The target is riboflavin synthase from Actinomycetes: MQGHIDGTATLLTVTPGGAWRVLRFSLPPEAAPLVTDKGSIAVDGVSLTVSAISPAEAPEQWFEVSLIPETLAATTLGGRAIGDRVNIETDILARHVERMLALRGVAEARA

The starting binder is a nanobody of 113 residues: DVQLQASGGGSVQAGGSLRLSCVASQNISTFVGMGWYRQVPGSQRERVALINSYGIDYAGSVEGRFTISRDNAKNSIYLQMNNLKPEDSAVYYCRAIDYDDYWGQGTQVTVSS

Folding the sequences together gives this model.
Amino acid sequence: MQGHIDGTATLLTVTPGGAWRVLRFSLPPEAAPLVTDKGSIAVDGVSLTVSAISPAEAPEQWFEVSLIPETLAATTLGGRAIGDRVNIETDILARHVERMLALRGVAEARA
Amino acid sequence: DVQLQASGGGSVQAGGSLRLSCVASQNISTFVGMGWYRQVPGSQRERVALINSYGIDYAGSVEGRFTISRDNAKNSIYLQMNNLKPEDSAVYYCRAIDYDDYWGQGTQVTVSS
Repeated sequence: MQGHIDGTATLLTVTPGGAWRVLRFSLPPEAAPLVTDKGSIAVDGVSLTVSAISPAEAPEQWFEVSLIPETLAATTLGGRAIGDRVNIETDILARHVERMLALRGVAEARA
Repeated sequence: DVQLQASGGGSVQAGGSLRLSCVASQNISTFVGMGWYRQVPGSQRERVALINSYGIDYAGSVEGRFTISRDNAKNSIYLQMNNLKPEDSAVYYCRAIDYDDYWGQGTQVTVSS
């Protein structure tokens, strides 16, 4: 990961499922276009797969990750409580796509 | 900026009740969440209760005794604290969650045995 955060997220819900946990985090507006279902996101430096994401039109944007027991034990994520803030970093490929779309928008406006 | 004014603290005997109020300077429906935290000198702030659009979460030590509620029309949240114990004595802080954190000044709760 590049080390710089793309924002902060807040833990909104924790859904226990036996040995697993599903954590739902808020998604700040700047990061929302850069996060997608099944994509990669780093949460407090831990690289995770997005297991669910809010619909694009939802007034409150969020994403979910599913954590196995080993990740809960080996990282600070196992100790997080609802309301805790975490740093997030988006995938570099998503940043490239955002850049490409911005350049396409400029080209279309000039046409 | 966002200002939060907490009130309702005071002194009470064990087993008693208090109700805390927190009024925000802006529409609270725009926050990601709001809640109450407490701090005893020399310790970290600890979560007491949090309310967001998905539900309510309580610390285990207060569950069943404390109730958080929200009144969007009054830009306020409340904490009803019943069956108070000496270990509930702390400064209670209101928090509003957005992209930044906003904190009230705190209100002292003292429970004597």

Numbering runs sequentially along each chain, without an antibody scheme. Every structure and outcome here is computed, with nothing measured in a laboratory.

The site spans target strands, including T10, L12, T13, R24, G83 and R85, and loops carrying P28, P29, E60 and I82. In the nanobody's CDR2 loop, Y54 lies across the strands, while L50 and D57 rest on target I82. Binder N52 hydrogen-bonds to the backbone of target L12, and binder S53 to target E60. From CDR3, R95 reaches target G83, I97 meets target T10, Y99 covers the two prolines, and D101 forms a salt bridge with target R85. Each trial edits the best design so far, called the baseline.

## Trial 1: positions 99 and 100

Suppose CDR3 takes Y to W at position 99 and D to Y at position 100: what happens to binding? It is predicted to fall sharply. Y99 packs against target P28 and P29 and makes a backbone hydrogen bond to target R85, which binder D100 only grazes. The variant has no reliable placement, so crowding by the larger rings is only a guess.

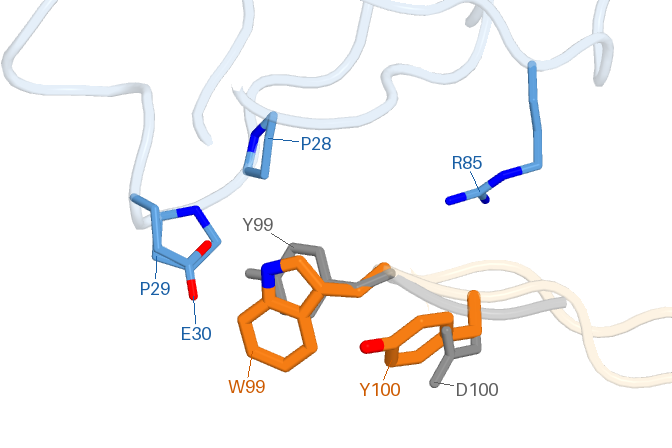
Y to W at position 99 and D to Y at position 100, overlaid on the baseline pose, with old side chains gray, new ones orange and target P28, P29, E30 and R85 blue. Each close-up shows one of several predicted models, with close polar atoms joined by dashes; the text goes by what most predictions agree on, which may be fewer bonds.

## Trial 2: position 54

What is the effect of Y to L at position 54? Strongly negative, by prediction. This CDR2 tyrosine spreads over target L12, T13 and R24, and with leucine the pose becomes uncertain. A branched side chain may be a poor substitute for a flat ring here.

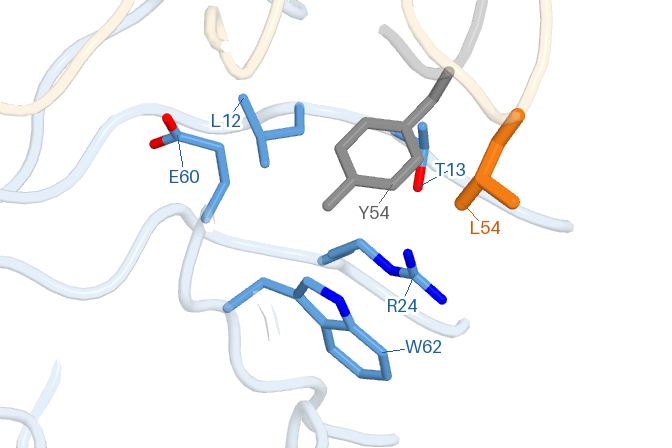
Y to L at position 54, beside target L12, T13 and R24.

## Trial 3: position 99

Is a variant with Y to T at position 99 worse than the baseline? Yes, its predicted binding is far worse. Threonine is much shorter than the tyrosine touching target P28 and P29, but without a dependable pose the cause stays open.

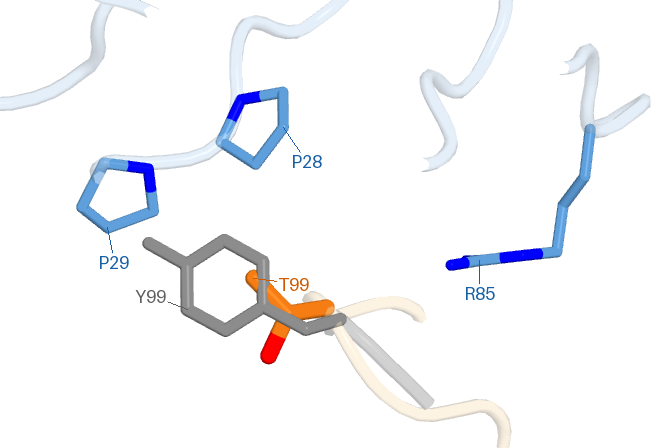
Y to T at position 99, overlaid near target P28, P29 and R85.

## Trial 4: positions 98 and 100

Would D to N at position 98 and D to R at position 100 make binding worse or better? Much worse, as modelled, with no settled pose. Both CDR3 aspartates only brush target R85. Removing two negative charges and adding a positive one near that arginine could still be costly.

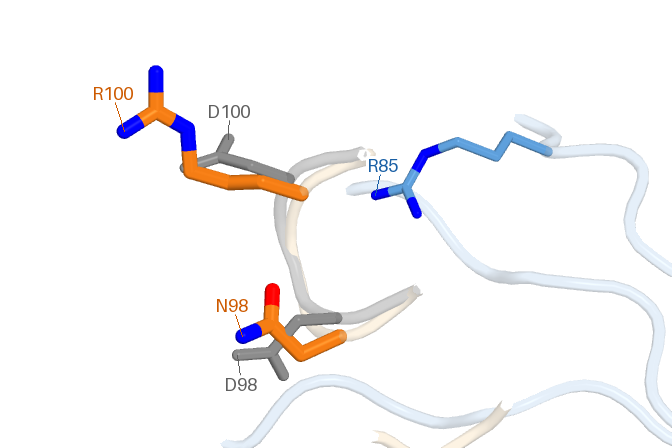
D to N at position 98 and D to R at position 100, overlaid near target R85.

## Trial 5: positions 53 and 95

What happens with S to N at position 53 and R to Q at position 95? Predicted binding drops steeply. Binder S53 hydrogen-bonds to target E60, and binder R95 to the backbone of target G83. Glutamine removes a like charge near target R85, but either bond may be disrupted, and the complex is too uncertain to tell.

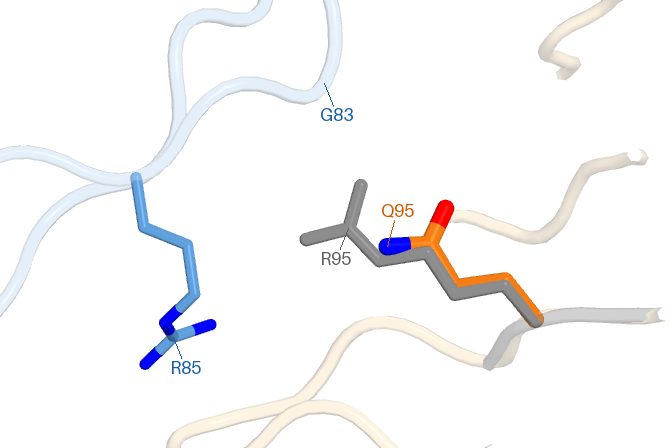
R to Q at position 95, overlaid near target G83 and R85.

## Trial 6: positions 50 and 54

What effect do L to F at position 50 and Y to S at position 54 have? A large negative one on computed binding. The leucine on target I82 becomes bulkier, while the ring over target L12, T13 and R24 disappears. No convincing pose remains, and either edit could be responsible.

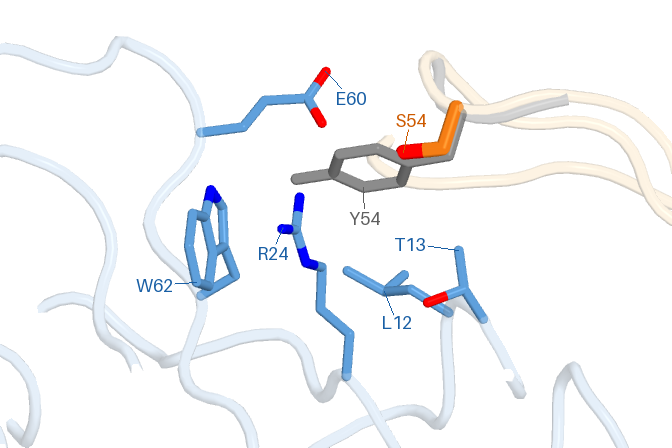
Y to S at position 54, overlaid near target L12, T13 and R24.

## Trial 7: positions 54 and 57

Is binding worse with Y to I at position 54 and D to V at position 57? Yes, far worse in the prediction, which cannot place the binder reliably. Position 54 again loses its ring, and the aspartate against target I82 turns hydrophobic. Greasier side chains alone appear insufficient.

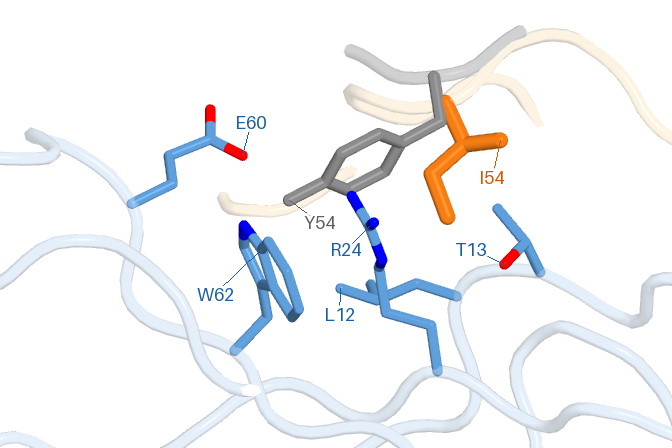
Y to I at position 54, overlaid near target L12, T13 and R24.

## Trial 8: position 99

Would Y to P at position 99 help or hurt? It is predicted to hurt badly. Proline lacks an amide hydrogen and constrains the loop, which might disturb the backbone bond to target R85. There is no trustworthy pose to confirm this.

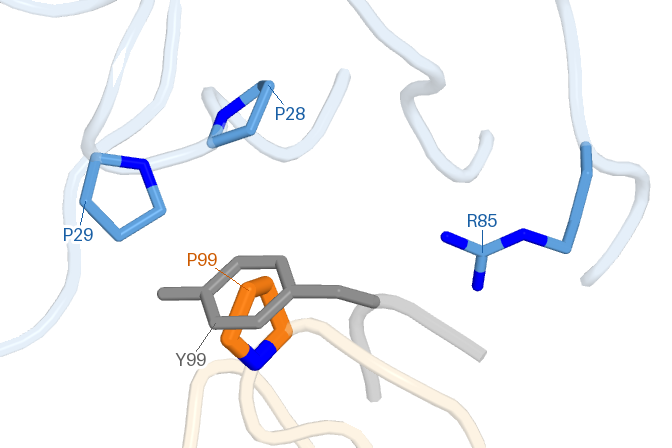
Y to P at position 99, beside target P28, P29 and R85.

## Trial 9: positions 32 and 54

Take V to I at position 32 with Y to F at position 54: what happens? Predicted binding increases, and both edits enter the baseline. In CDR1, V32 only skims target L12 and S26, whereas the longer I32 packs against S26. Binder F54 keeps the tyrosine's contacts and adds target W62, suggesting that a ring without the hydroxyl suits this partly hydrophobic patch. Neither edit can be credited alone.

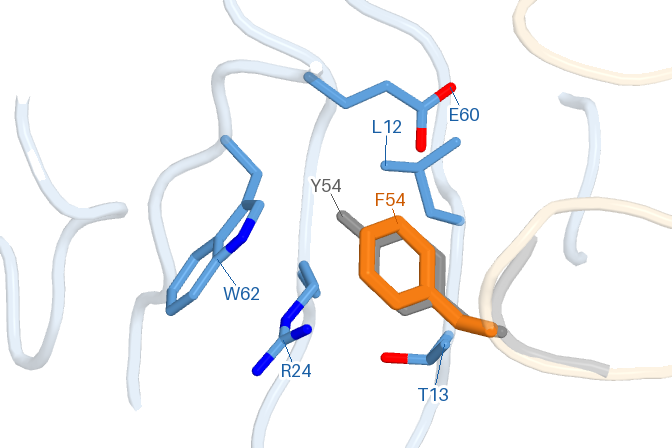
Y to F at position 54, beside target L12, T13, R24 and W62.

## Trial 10: positions 54 and 99

What is the effect of F to Y at position 54 with Y to D at position 99? Heavily negative, as computed. The hydroxyl returns to the ring that meets target W62, and a charge replaces the ring on the target prolines. The pose is unresolved, and the two effects cannot be separated.

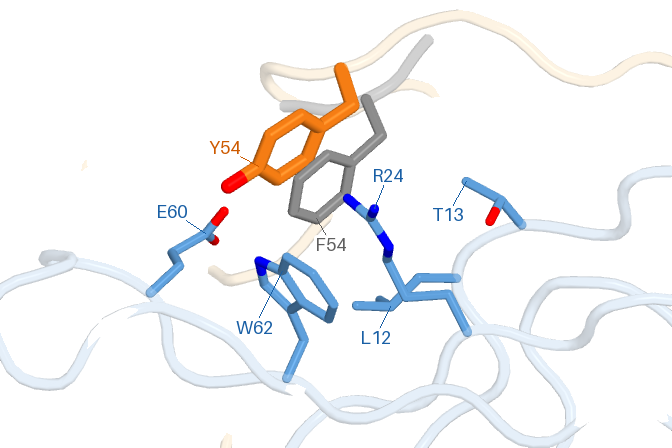
F to Y at position 54, overlaid near target L12, T13, R24 and W62.

## Trial 11: positions 33 and 55

Is binding worse with G to L at position 33 and G to L at position 55? No, it is predicted to be better, and both edits are kept. Neither glycine has a steady target contact. Now L55 in CDR2 packs against target T13 and I82, while L33 in CDR1 grazes target T10, L11, I82 and G83. The added hydrophobic surface plausibly outweighs two losses: binder I32 leaves target S26, and binder D98 loses a backbone hydrogen bond to target R85.

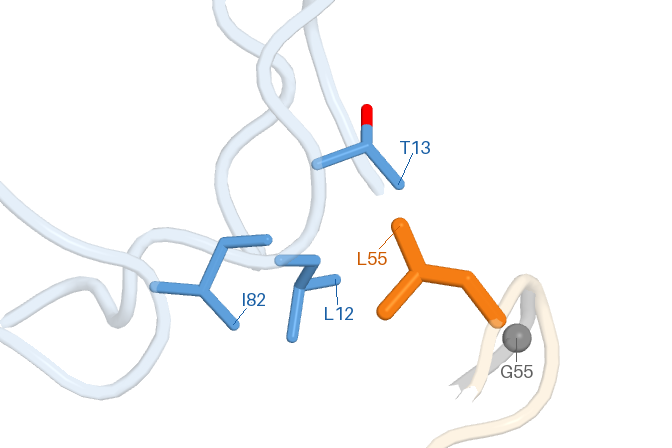
G to L at position 55, beside target L12, T13 and I82.

## Trial 12: positions 53 and 55

Would S to F at position 53 and L to A at position 55 make binding worse or better? Worse, by prediction. F53 trades a hydrogen bond to target E60 for packing. The short A55 loses target I82 and scarcely reaches target T13, and binder F54 loses contact with both T13 and E60. Together, the edits seem to loosen CDR2.

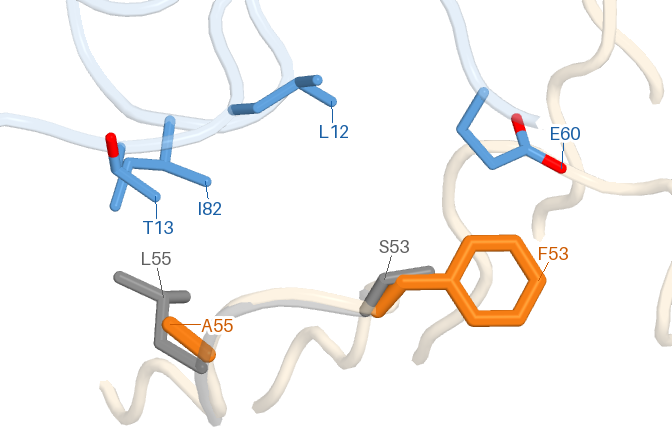
S to F at position 53 and L to A at position 55, beside target T13, E60 and I82.

## Trial 13: position 101

What happens after D to V at position 101? Modelled binding decreases greatly. In this baseline D101 packs against target R85, and valine does too, so the contacts do not explain the drop. Lost charge attraction is a reasonable inference.

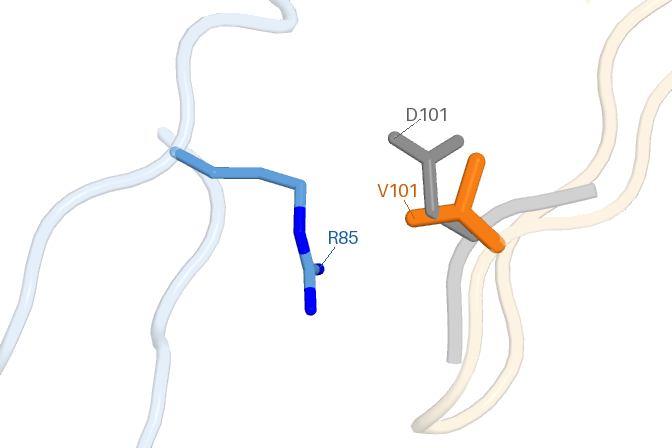
D to V at position 101, beside target R85.

## Trial 14: positions 54 and 97

What effect comes of F to D at position 54 and I to S at position 97? The predicted effect is strongly negative. F54 touches target L12, T13, R24, E60 and W62, of which aspartate retains only T13. Serine gives up the isoleucine's light contact with target T10 and R85. Lost packing probably accounts for much of the decline.

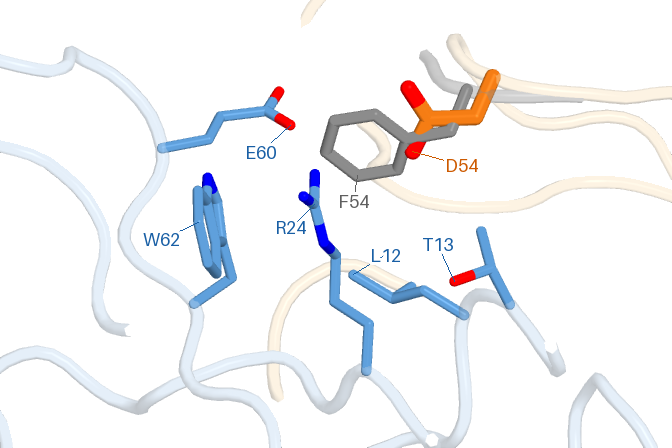
F to D at position 54, beside target L12, T13, R24, E60 and W62.

## Trial 15: position 50

Is L to N at position 50 worse than the baseline? No, predicted binding is better, and the edit carries forward. Asparagine keeps the leucine's packing against target I82 and adds a hydrogen bond to its backbone, the likely source of the gain. Even a hydrophobic residue offers polar backbone atoms to a partner. Binder R47, in the framework, also settles against target A81.

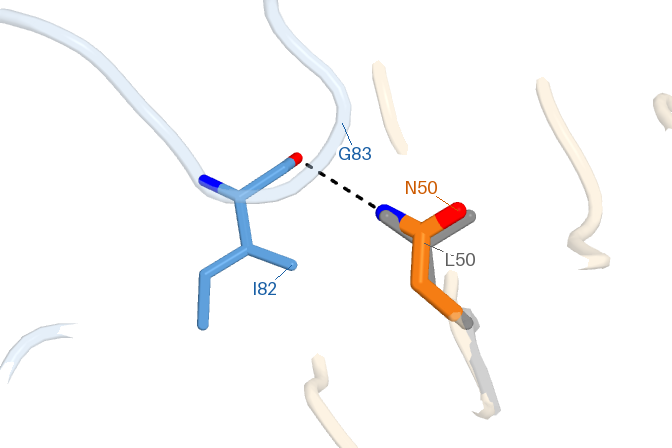
L to N at position 50, beside target I82 and G83.

## Trial 16: position 33

Would L to Q at position 33 weaken or strengthen binding? It is expected to weaken it greatly. Glutamine keeps the leucine's faint contacts and also brushes target L12, while binder I32 comes away from target E60. These small shifts hardly explain the result, though partly burying an amide without a partner might.

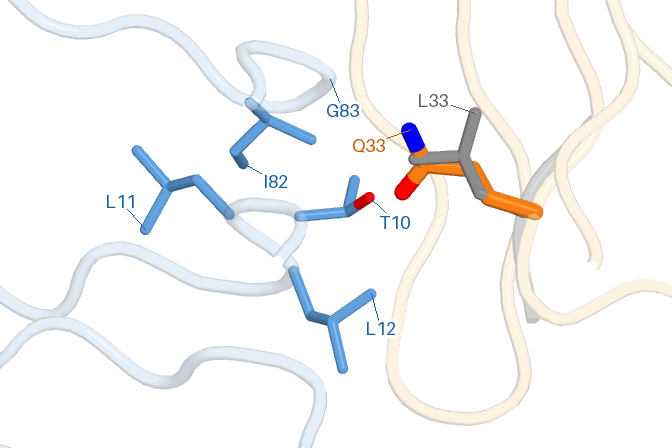
L to Q at position 33, beside target T10, L11, L12, I82 and G83.

## Trial 17: positions 54 and 101

Given F to Y at position 54 and D to F at position 101, what happens? Computed binding falls a long way, leaving no credible pose. The ring near target W62 regains its hydroxyl, and the negative charge beside target R85 vanishes. The latter echoes trial 13, but either edit may contribute.

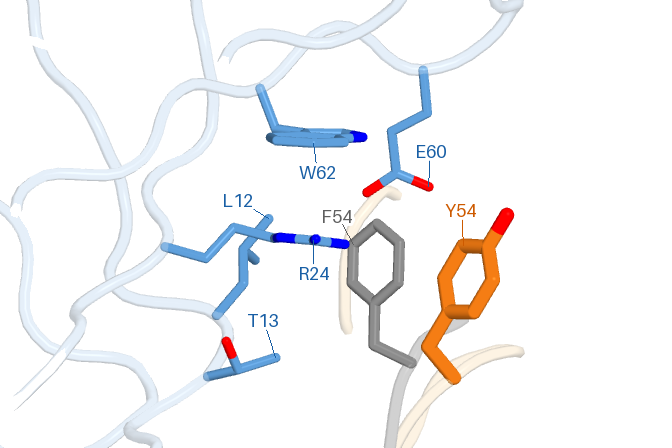
F to Y at position 54, overlaid near target L12, T13, R24 and W62.

## Trial 18: position 99

What is the effect of Y to V at position 99? Neutral, as predicted, so the baseline keeps its tyrosine. Valine loses the packing on target P28 and P29 but preserves the backbone hydrogen bond to target R85. The ring thus appears dispensable here. Similarly sized threonine fares far worse in trial 3, which could reflect its polarity or the earlier baseline.

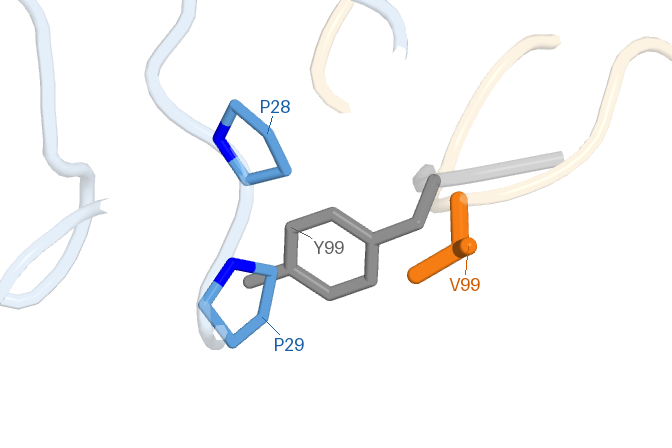
Y to V at position 99, beside target P28 and P29.

## Trial 19: position 57

Is D to I at position 57 worse than the baseline? Yes, its modelled binding is far worse, and its placement is uncertain. D57 rests against target I82, seemingly a natural partner for isoleucine, so that contact offers no explanation. The aspartate may help shape CDR2.

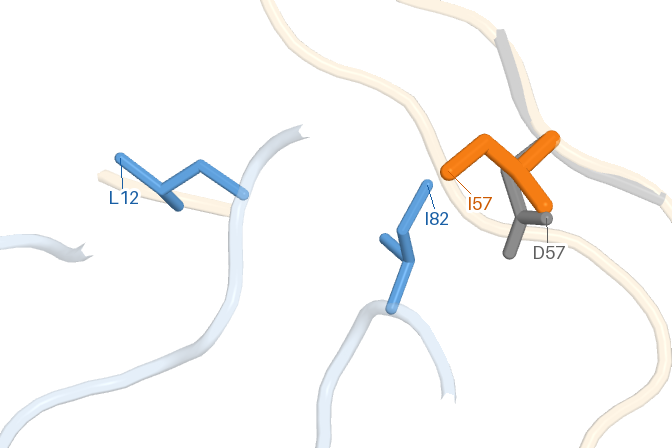
D to I at position 57, overlaid near target L12 and I82.

## What the target wants

The best design comes from trial 15 and is predicted to bind far better than the start, with a confidently modelled interface. It carries V to I at position 32, G to L at positions 33 and 55, L to N at position 50, and Y to F at position 54.

Its sequence is: DVQLQASGGGSVQAGGSLRLSCVASQNISTFILMGWYRQVPGSQRERVANINSFLIDYAGSVEGRFTISRDNAKNSIYLQMNNLKPEDSAVYYCRAIDYDDYWGQGTQVTVSS

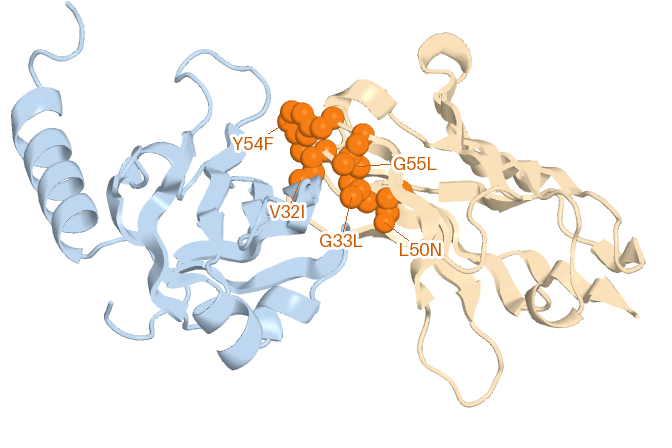
The final complex, with the target pale blue, the binder pale orange and side chains that differ from the start as orange spheres.

In CDR2, the predictions favor a flat, hydrophobic ring at position 54 over target L12, T13, R24, E60 and W62, and a leucine at 55 spanning target T13 and I82. These arrive paired with hydrophobic I32 and L33 in CDR1, so the credit is shared. Small polar side chains supply the surrounding hydrogen bonds: binder N50 and N52 to the backbones of target I82 and L12, and binder S53 to target E60.

In CDR3, they favor an acidic residue at 101 near target R85, and the best design retains the bond from binder R95 to target G83. Position 99 accepts tyrosine or valine in that design, both keeping the backbone bond to target R85.

The predictions argue against removing the ring at binder position 54, placing glutamine at 33, or replacing the aspartates at 57 and 101 with hydrophobic side chains.